# Mutating a minibinder against ResA

The target is the bacterial thiol-disulfide oxidoreductase ResA.

Target sequence: MALALAFLAADHDAARAEAPTWRTWRKPVPDFILPALDGDDAAFAGADDRIVLVHFFATWCLPCRAELPALQRFAARAGAARLKVLVVSVAEPDSRVRRLRDELALTLPILLDRDRAVTKAWQVALLPTSVVFGPGSSTRFGVEADMAWDQVDPDALIRAATPPRPEPGARSGEPPPELQREEAHSEGG

Starting minibinder: MLKKLIIYFNGGQEFESEFTDEEIEELKELYAKEPDMMVVISDEIEDEEEIEILKSFGINLVVVEND

Folding the sequences together gives this model.
Amino acid sequence: MALALAFLAADHDAARAEAPTWRTWRKPVPDFILPALDGDDAAFAGADDRIVLVHFFATWCLPCRAELPALQRFAARAGAARLKVLVVSVAEPDSRVRRLRDELALTLPILLDRDRAVTKAWQVALLPTSVVFGPGSSTRFGVEADMAWDQVDPDALIRAATPPRPEPGARSGEPPPELQREEAHSEGG
Amino acid sequence: MLKKLIIYFNGGQEFESEFTDEEIEELKELYAKEPDMMVVISDEIEDEEEIEILKSFGINLVVVEND
Repeated sequence: MALALAFLAADHDAARAEAPTWRTWRKPVPDFILPALDGDDAAFAGADDRIVLVHFFATWCLPCRAELPALQRFAARAGAARLKVLVVSVAEPDSRVRRLRDELALTLPILLDRDRAVTKAWQVALLPTSVVFGPGSSTRFGVEADMAWDQVDPDALIRAATPPRPEPGARSGEPPPELQREEAHSEGG
Repeated sequence: MLKKLIIYFNGGQEFESEFTDEEIEELKELYAKEPDMMVVISDEIEDEEEIEILKSFGINLVVVEND
């Protein structure tokens, strides 16, 4: 009986019972070009050979502010060669975004959707929102809530975004197993 | 000097945050062309019923005093 082992592992599982769930992103994601807070305009397009994470936030959104340092740590753990992170500020003055960048020592690129043109085109209904894209936009999944980014395994996220390999028995449209493992039999033991 | 604003995102989510007077002026300019973004600042609207009506339409700006 693995009851004692389940309790030790279940501390994270119990906390995860309230965690938001990654879901297939079915809303439109047209390409965009936005000004960056520091530097030249930056673009989102489906042709990138890295996994891309697009994160929408605003400085006046308290859960958005609270998660940004952890998102930055997550991006550093993933590595820029494997994961491109675009952070999009929504409907706010540059001065507030710059102040928050300085206060939190943010180094991620911050793009400025001042008039919500991209937010509206992507039908982003809630802040914060994160959307992950596989290479060439081969996969898309997102979450319309803040995340405990320190508890997100970057290798698992990157694997979930990587296109499935052709295998004789793997023709179902099932969600990636890495993102569902905590709710599977192996956690319950 | 900081003043509380309530920002209505997409006419639904409410966010309360503090802003300087300069930031409030920048928001007014930015949102003048954004009818779906609404800021509530209580100084110009005293009536709770009127505030609720404005929320239902997703339109207006109301100043909240920093006191």

Every structure and change in binding here is a computer prediction, not a measurement.

## G12K/E34N

We begin with G12K/E34N, and predicted affinity rises. The binder's Lys12 reaches target Leu126, where glycine had no steady contact. Asn34 stays against target Asp115 but gives up the glutamate's salt bridges to Arg116 and Lys120. Binder Asp36 switches its salt bridge from Arg116 to Lys120, and binder Phe9 and Met37 lose touch with target Trp60. We cannot credit either mutation alone, and both carry forward.

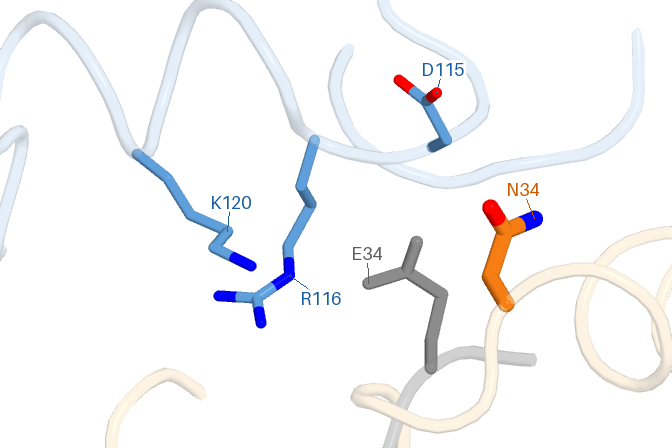
E34N beside target Asp115, Arg116 and Lys120, with the old side chain gray, the new one orange and target residues blue. Here and below, any dashes link polar atoms that lie close in one sampled model; a bond that most other predictions lack is treated as absent in the text.

## E23F

With E23F, the predicted effect is strongly negative. Glu23, in the binder's first helix, rests against target Arg96 and forms salt bridges with Arg96 and Arg99. Phenylalanine offers them no countercharge, which may be why the variant cannot be placed reliably on the target.

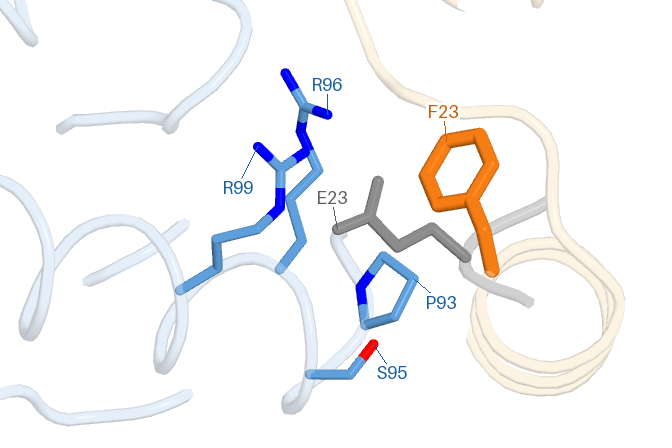
E23F overlaid on the earlier pose, near target Arg96 and Arg99.

## E23W/E26R

E23W/E26R is predicted to destabilize the complex greatly, leaving its arrangement uncertain. Besides removing Glu23, it replaces binder Glu26, which touches target Pro93 and hydrogen-bonds to Ser95. Trading two acids for an aromatic and a base probably suits this arginine-bearing surface poorly.

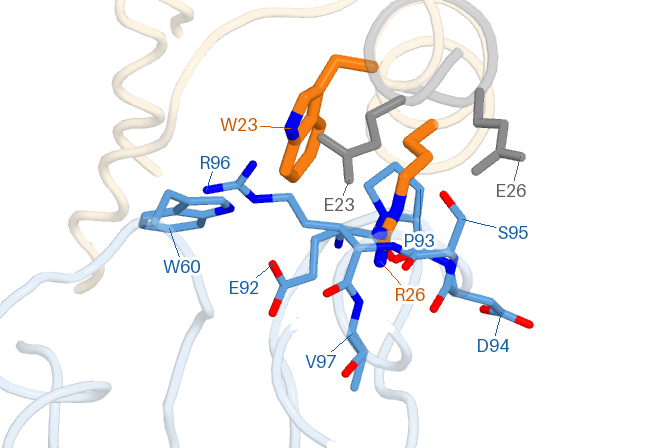
E23W/E26R overlaid on the earlier pose, near target Pro93, Ser95 and Arg96.

## F9L/F15Y

Predicted affinity falls with F9L/F15Y. In the binder's first strand, Phe9 lies against target Ala125, Leu126 and Leu127, while the smaller leucine reaches only Leu127. On the next strand, Tyr15 keeps phenylalanine's contacts with target Trp60 and Cys61 and adds a hydrogen bond to the Leu127 backbone. Binder Lys12 also loses Leu126, so reduced packing may outweigh the new bond.

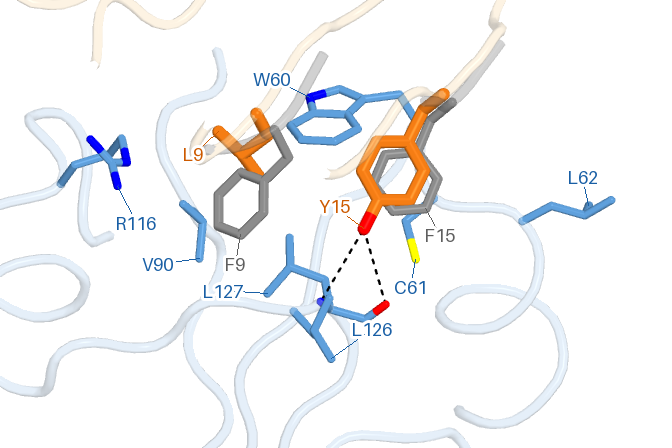
F9L/F15Y among target Trp60, Cys61, Leu126 and Leu127.

## Q13L/N60E

For Q13L/N60E, predicted affinity drops sharply, and no dependable binding mode emerges. Gln13, in the binder's second strand, lies along target Leu126 and Leu127 and hydrogen-bonds to the Leu127 backbone, which a leucine side chain cannot do. Binder Asn60 only grazes target Arg116, so I suspect the lost bond, though the mutations are not separated.

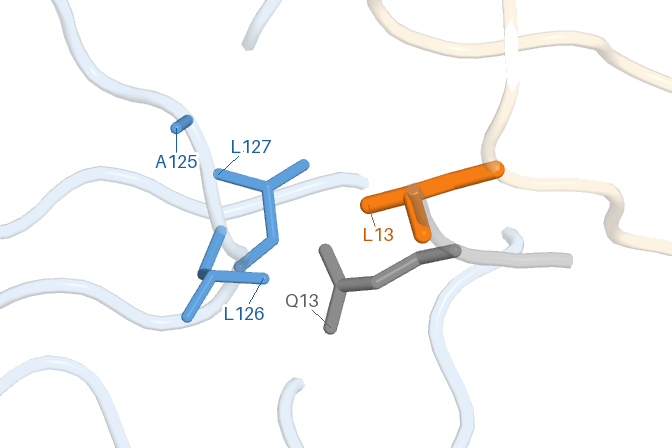
Q13L beside target Ala125, Leu126 and Leu127.

## E23W/L27Q

The predicted effect of E23W/L27Q is heavily negative, again without a trustworthy placement. The binder loses the acid at position 23, and a helical turn away, polar glutamine replaces the leucine that rests on target Pro93. Either could contribute.

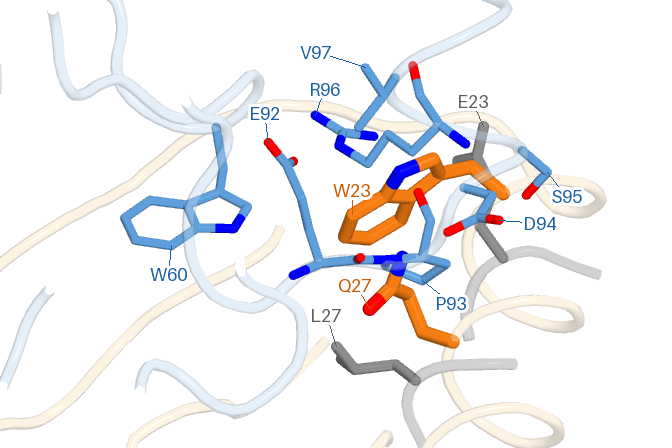
E23W/L27Q overlaid on the earlier pose, near target Pro93 and Arg96.

## F9Y/Q13K

F9Y/Q13K lowers predicted affinity substantially. The binder's Tyr9 keeps target Leu127, touches Trp60 and hydrogen-bonds to the Val124 backbone, but leaves Ala125 and Leu126. Lys13 holds none of glutamine's contacts, and Lys12 comes off Leu126. The new contacts apparently fail to repay the looser grip on this target loop.

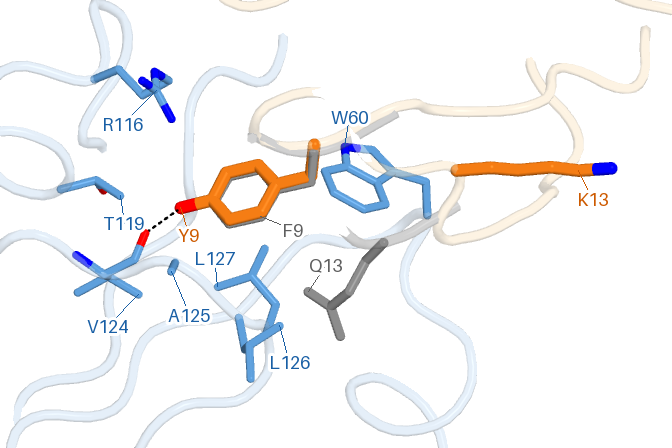
F9Y/Q13K with target Trp60 and the loop from Val124 to Leu127.

## E23R

On its own, E23R is predicted to destabilize the complex severely, and the binder's position becomes uncertain. A positive charge replaces the acid that paired with target Arg96 and Arg99, so repulsion is a plausible cause.

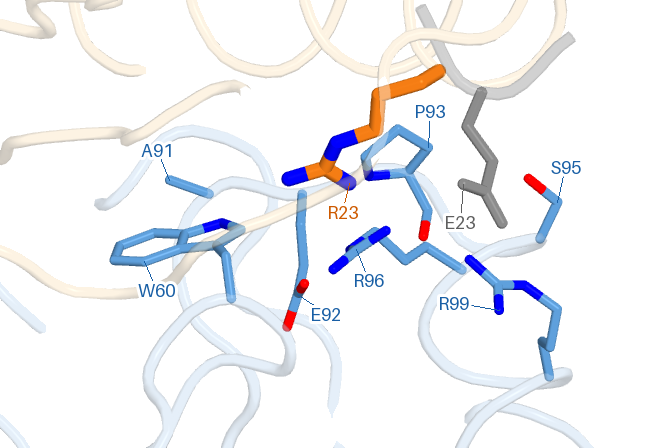
E23R overlaid on the earlier pose, near target Arg96 and Arg99.

## F9K/L30K

With F9K/L30K, predicted affinity falls steeply and the docking is unresolved. Binder Phe9 had covered target Ala125 through Leu127, and Leu30, in the first helix, had leaned on target Glu92 and Arg114. Putting charges into these packed positions is probably costly.

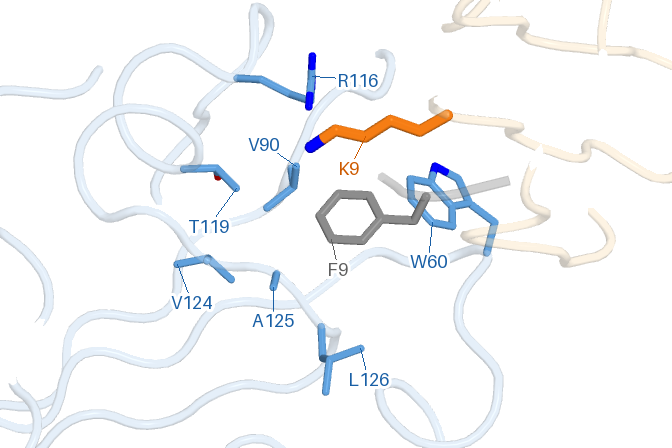
F9K overlaid on the earlier pose, near target Trp60, Ala125 and Leu126.

## E16I/E23L

E16I/E23L has a large negative predicted effect and yields no reliable complex. Binder Glu16 only brushes target Trp60, so the likelier cause is leucine's inability to replace the salt bridges of Glu23.

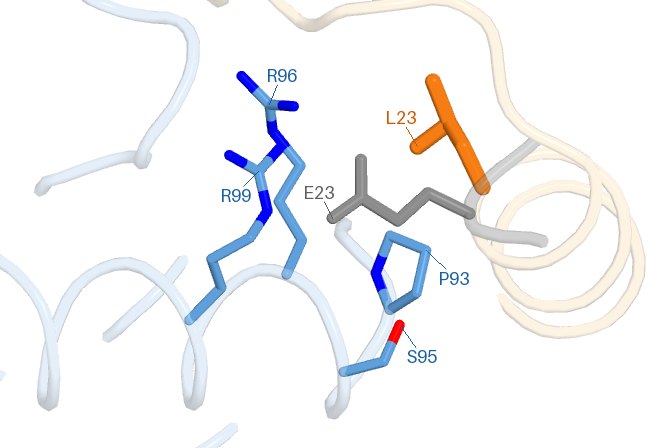
E23L overlaid on the earlier pose, near target Arg96 and Arg99.

## M37L

M37L is predicted to stabilize the complex. In the binder's third strand, leucine touches the same target residues as methionine: Ala91, Asp115 and Arg116. Binder Asp36 now nestles against target Lys120, while Lys12 loses Leu126. These contacts do not clearly explain the gain, though the less flexible leucine may fit better. It joins the best design so far.

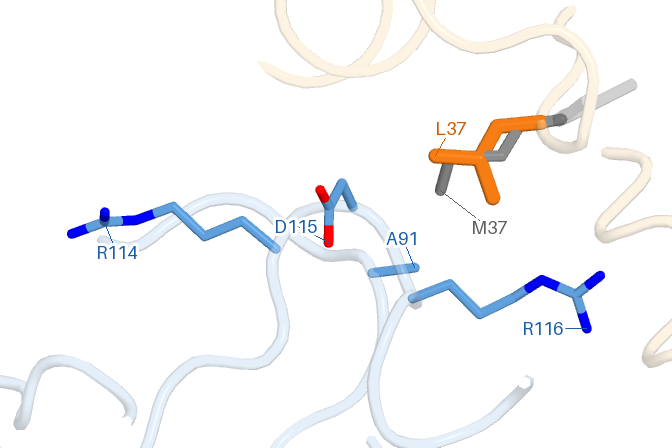
M37L beside target Ala91, Asp115 and Arg116.

## E23D/Y31W

Predicted affinity falls a long way with E23D/Y31W. The binder's Asp23 preserves the salt bridges to target Arg96 and Arg99. Trp31 retains tyrosine's hydrogen bond to the target's Ala91 backbone but no longer presses against that residue, which binder Leu30 now touches. Such modest changes leave the loss largely unexplained, and either the shorter acid or the bulkier ring could be responsible.

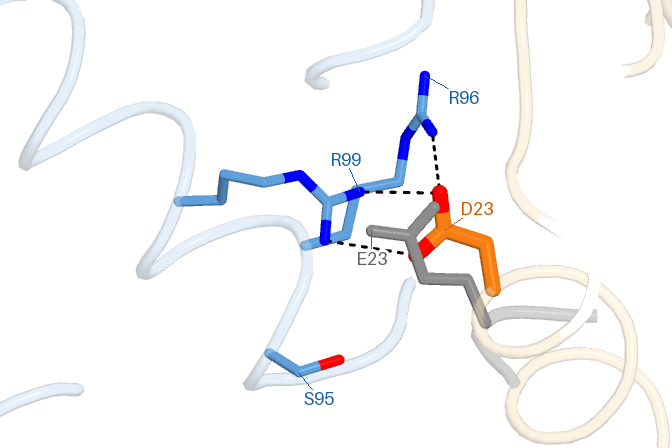
E23D beside target Ser95, Arg96 and Arg99.

## Q13E/E23R

For Q13E/E23R, the predicted effect is strongly negative, with no settled binding mode. The charge reversal at binder position 23 already did this alone. We therefore learn little about Glu13, although it lacks the amide hydrogens that glutamine can offer the target's Leu127 backbone.

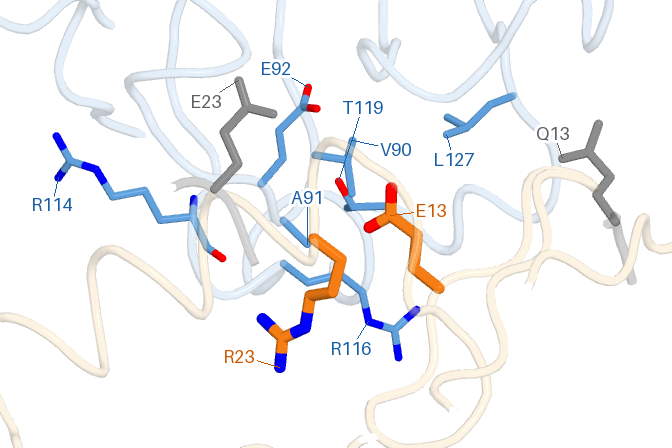
Q13E/E23R overlaid on the earlier pose, with target Glu92, Arg116 and Leu127.

## D21E/I41E

D21E/I41E raises predicted affinity. Neither binder position, in the first helix and third strand respectively, has a steady target contact before or after. Elsewhere, binder Asn60 gains a hydrogen bond to target Arg116. The benefit may be indirect, through a small structural shift or added negative charge. Both mutations carry forward.

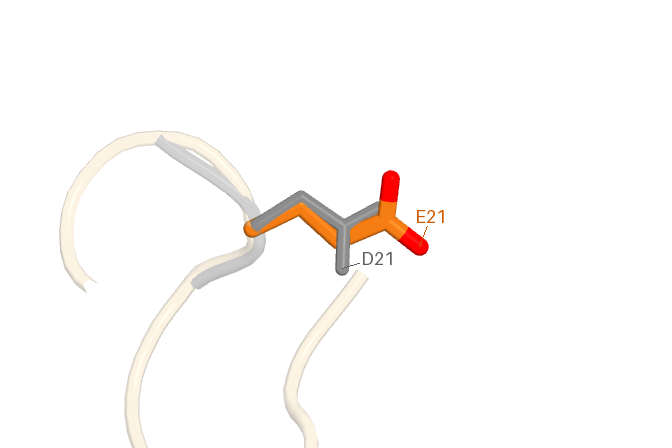
D21E, with no target residue close enough to draw.

## K12M/E23L

K12M/E23L is predicted to destabilize the complex badly, and the binder has no convincing placement. Binder Lys12 touches target Leu126 again in the best design so far, and methionine could plausibly do likewise. Losing the charge of Glu23 seems the more probable explanation.

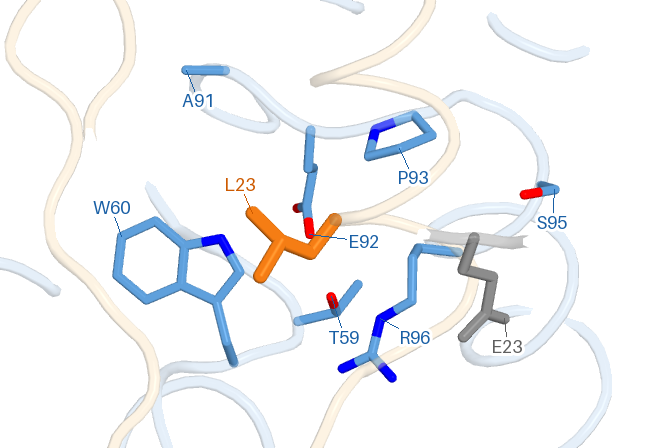
E23L overlaid on the earlier pose, near target Pro93, Ser95 and Arg96.

## Q13W/N34Y

With Q13W/N34Y, predicted affinity drops steeply. The binder's Trp13 still touches target Leu126, but loses Leu127 and hydrogen-bonds to the Ala125 backbone instead. Tyr34 rests on target Asp115 without the backbone hydrogen bond that Asn34 has by now acquired. Binder Asn10 and Asn60 also lose hydrogen bonds, to target Ala125 and Arg116 respectively. The large rings may disrupt a network suited to smaller amides.

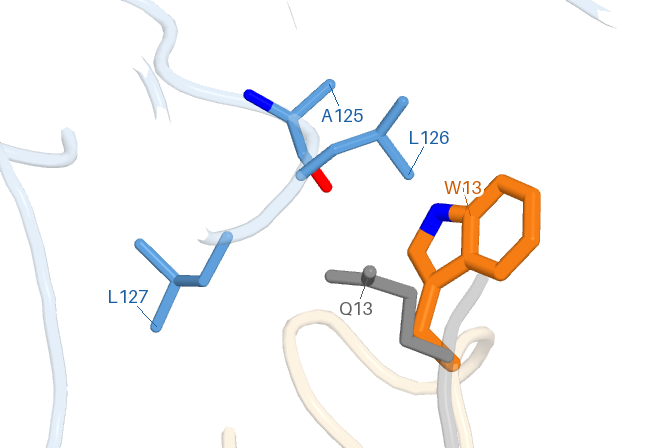
Q13W beside target Ala125, Leu126 and Leu127.

## F9M/E23N

The predicted effect of F9M/E23N is severely negative, and the pose is uncertain. Methionine replaces the binder ring that here contacts target Trp60 and Ala125 through Leu127. Asn23 is polar but neutral, so it cannot form salt bridges. Both losses may matter.

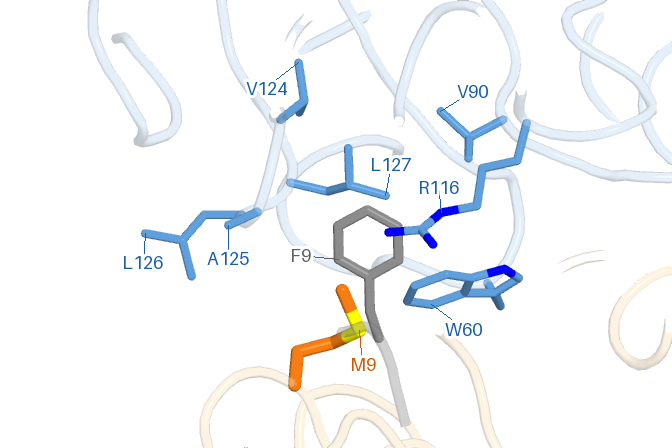
F9M near target Trp60, Ala125, Leu126 and Leu127.

## What ResA asks of a binder

The best design overall combines G12K/D21E/E34N/M37L/I41E. Its predicted affinity is far above that of the start, and its interface is modelled with confidence.

Final minibinder: MLKKLIIYFNGKQEFESEFTEEEIEELKELYAKNPDLMVVESDEIEDEEEIEILKSFGINLVVVEND

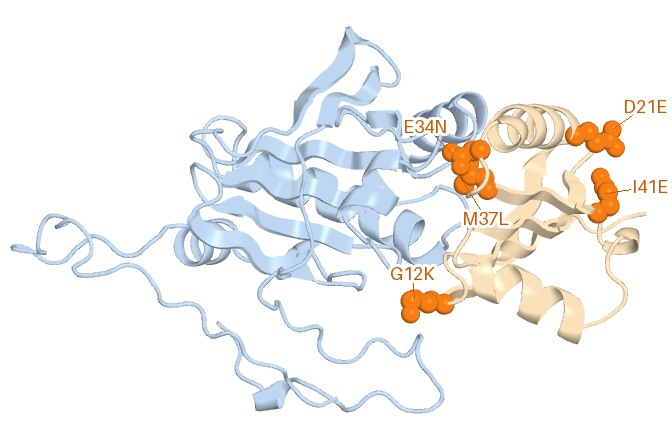
The final complex, with the target pale blue, the binder pale orange and side chains that differ from the start as orange spheres.

The predictions most clearly favor glutamate at binder position 23, facing target Arg96 and Arg99. Every variant with a neutral or positive residue there loses its reliable pose. Aspartate keeps the pose but fares poorly in its only pairing.

Along the target's loop from Val124 to Leu127, they favor Phe9 for broad nonpolar contact and Gln13 for its backbone hydrogen bond, although replacements were only tried in pairs. Binder Ile7, Phe15 and Phe19 help cover target Trp60, while Leu27, Leu30 and Tyr31 meet the stretch from Ala91 to Pro93. Near target Asp115, Arg116 and Lys120, leucine is preferred to methionine at binder position 37, alongside the polar Asn10, Asn34, Asp36 and Asn60.

The predictions argue against removing the acid at position 23, putting charges into packed hydrophobic sites, or swapping hydrogen-bonding amides for bulky rings.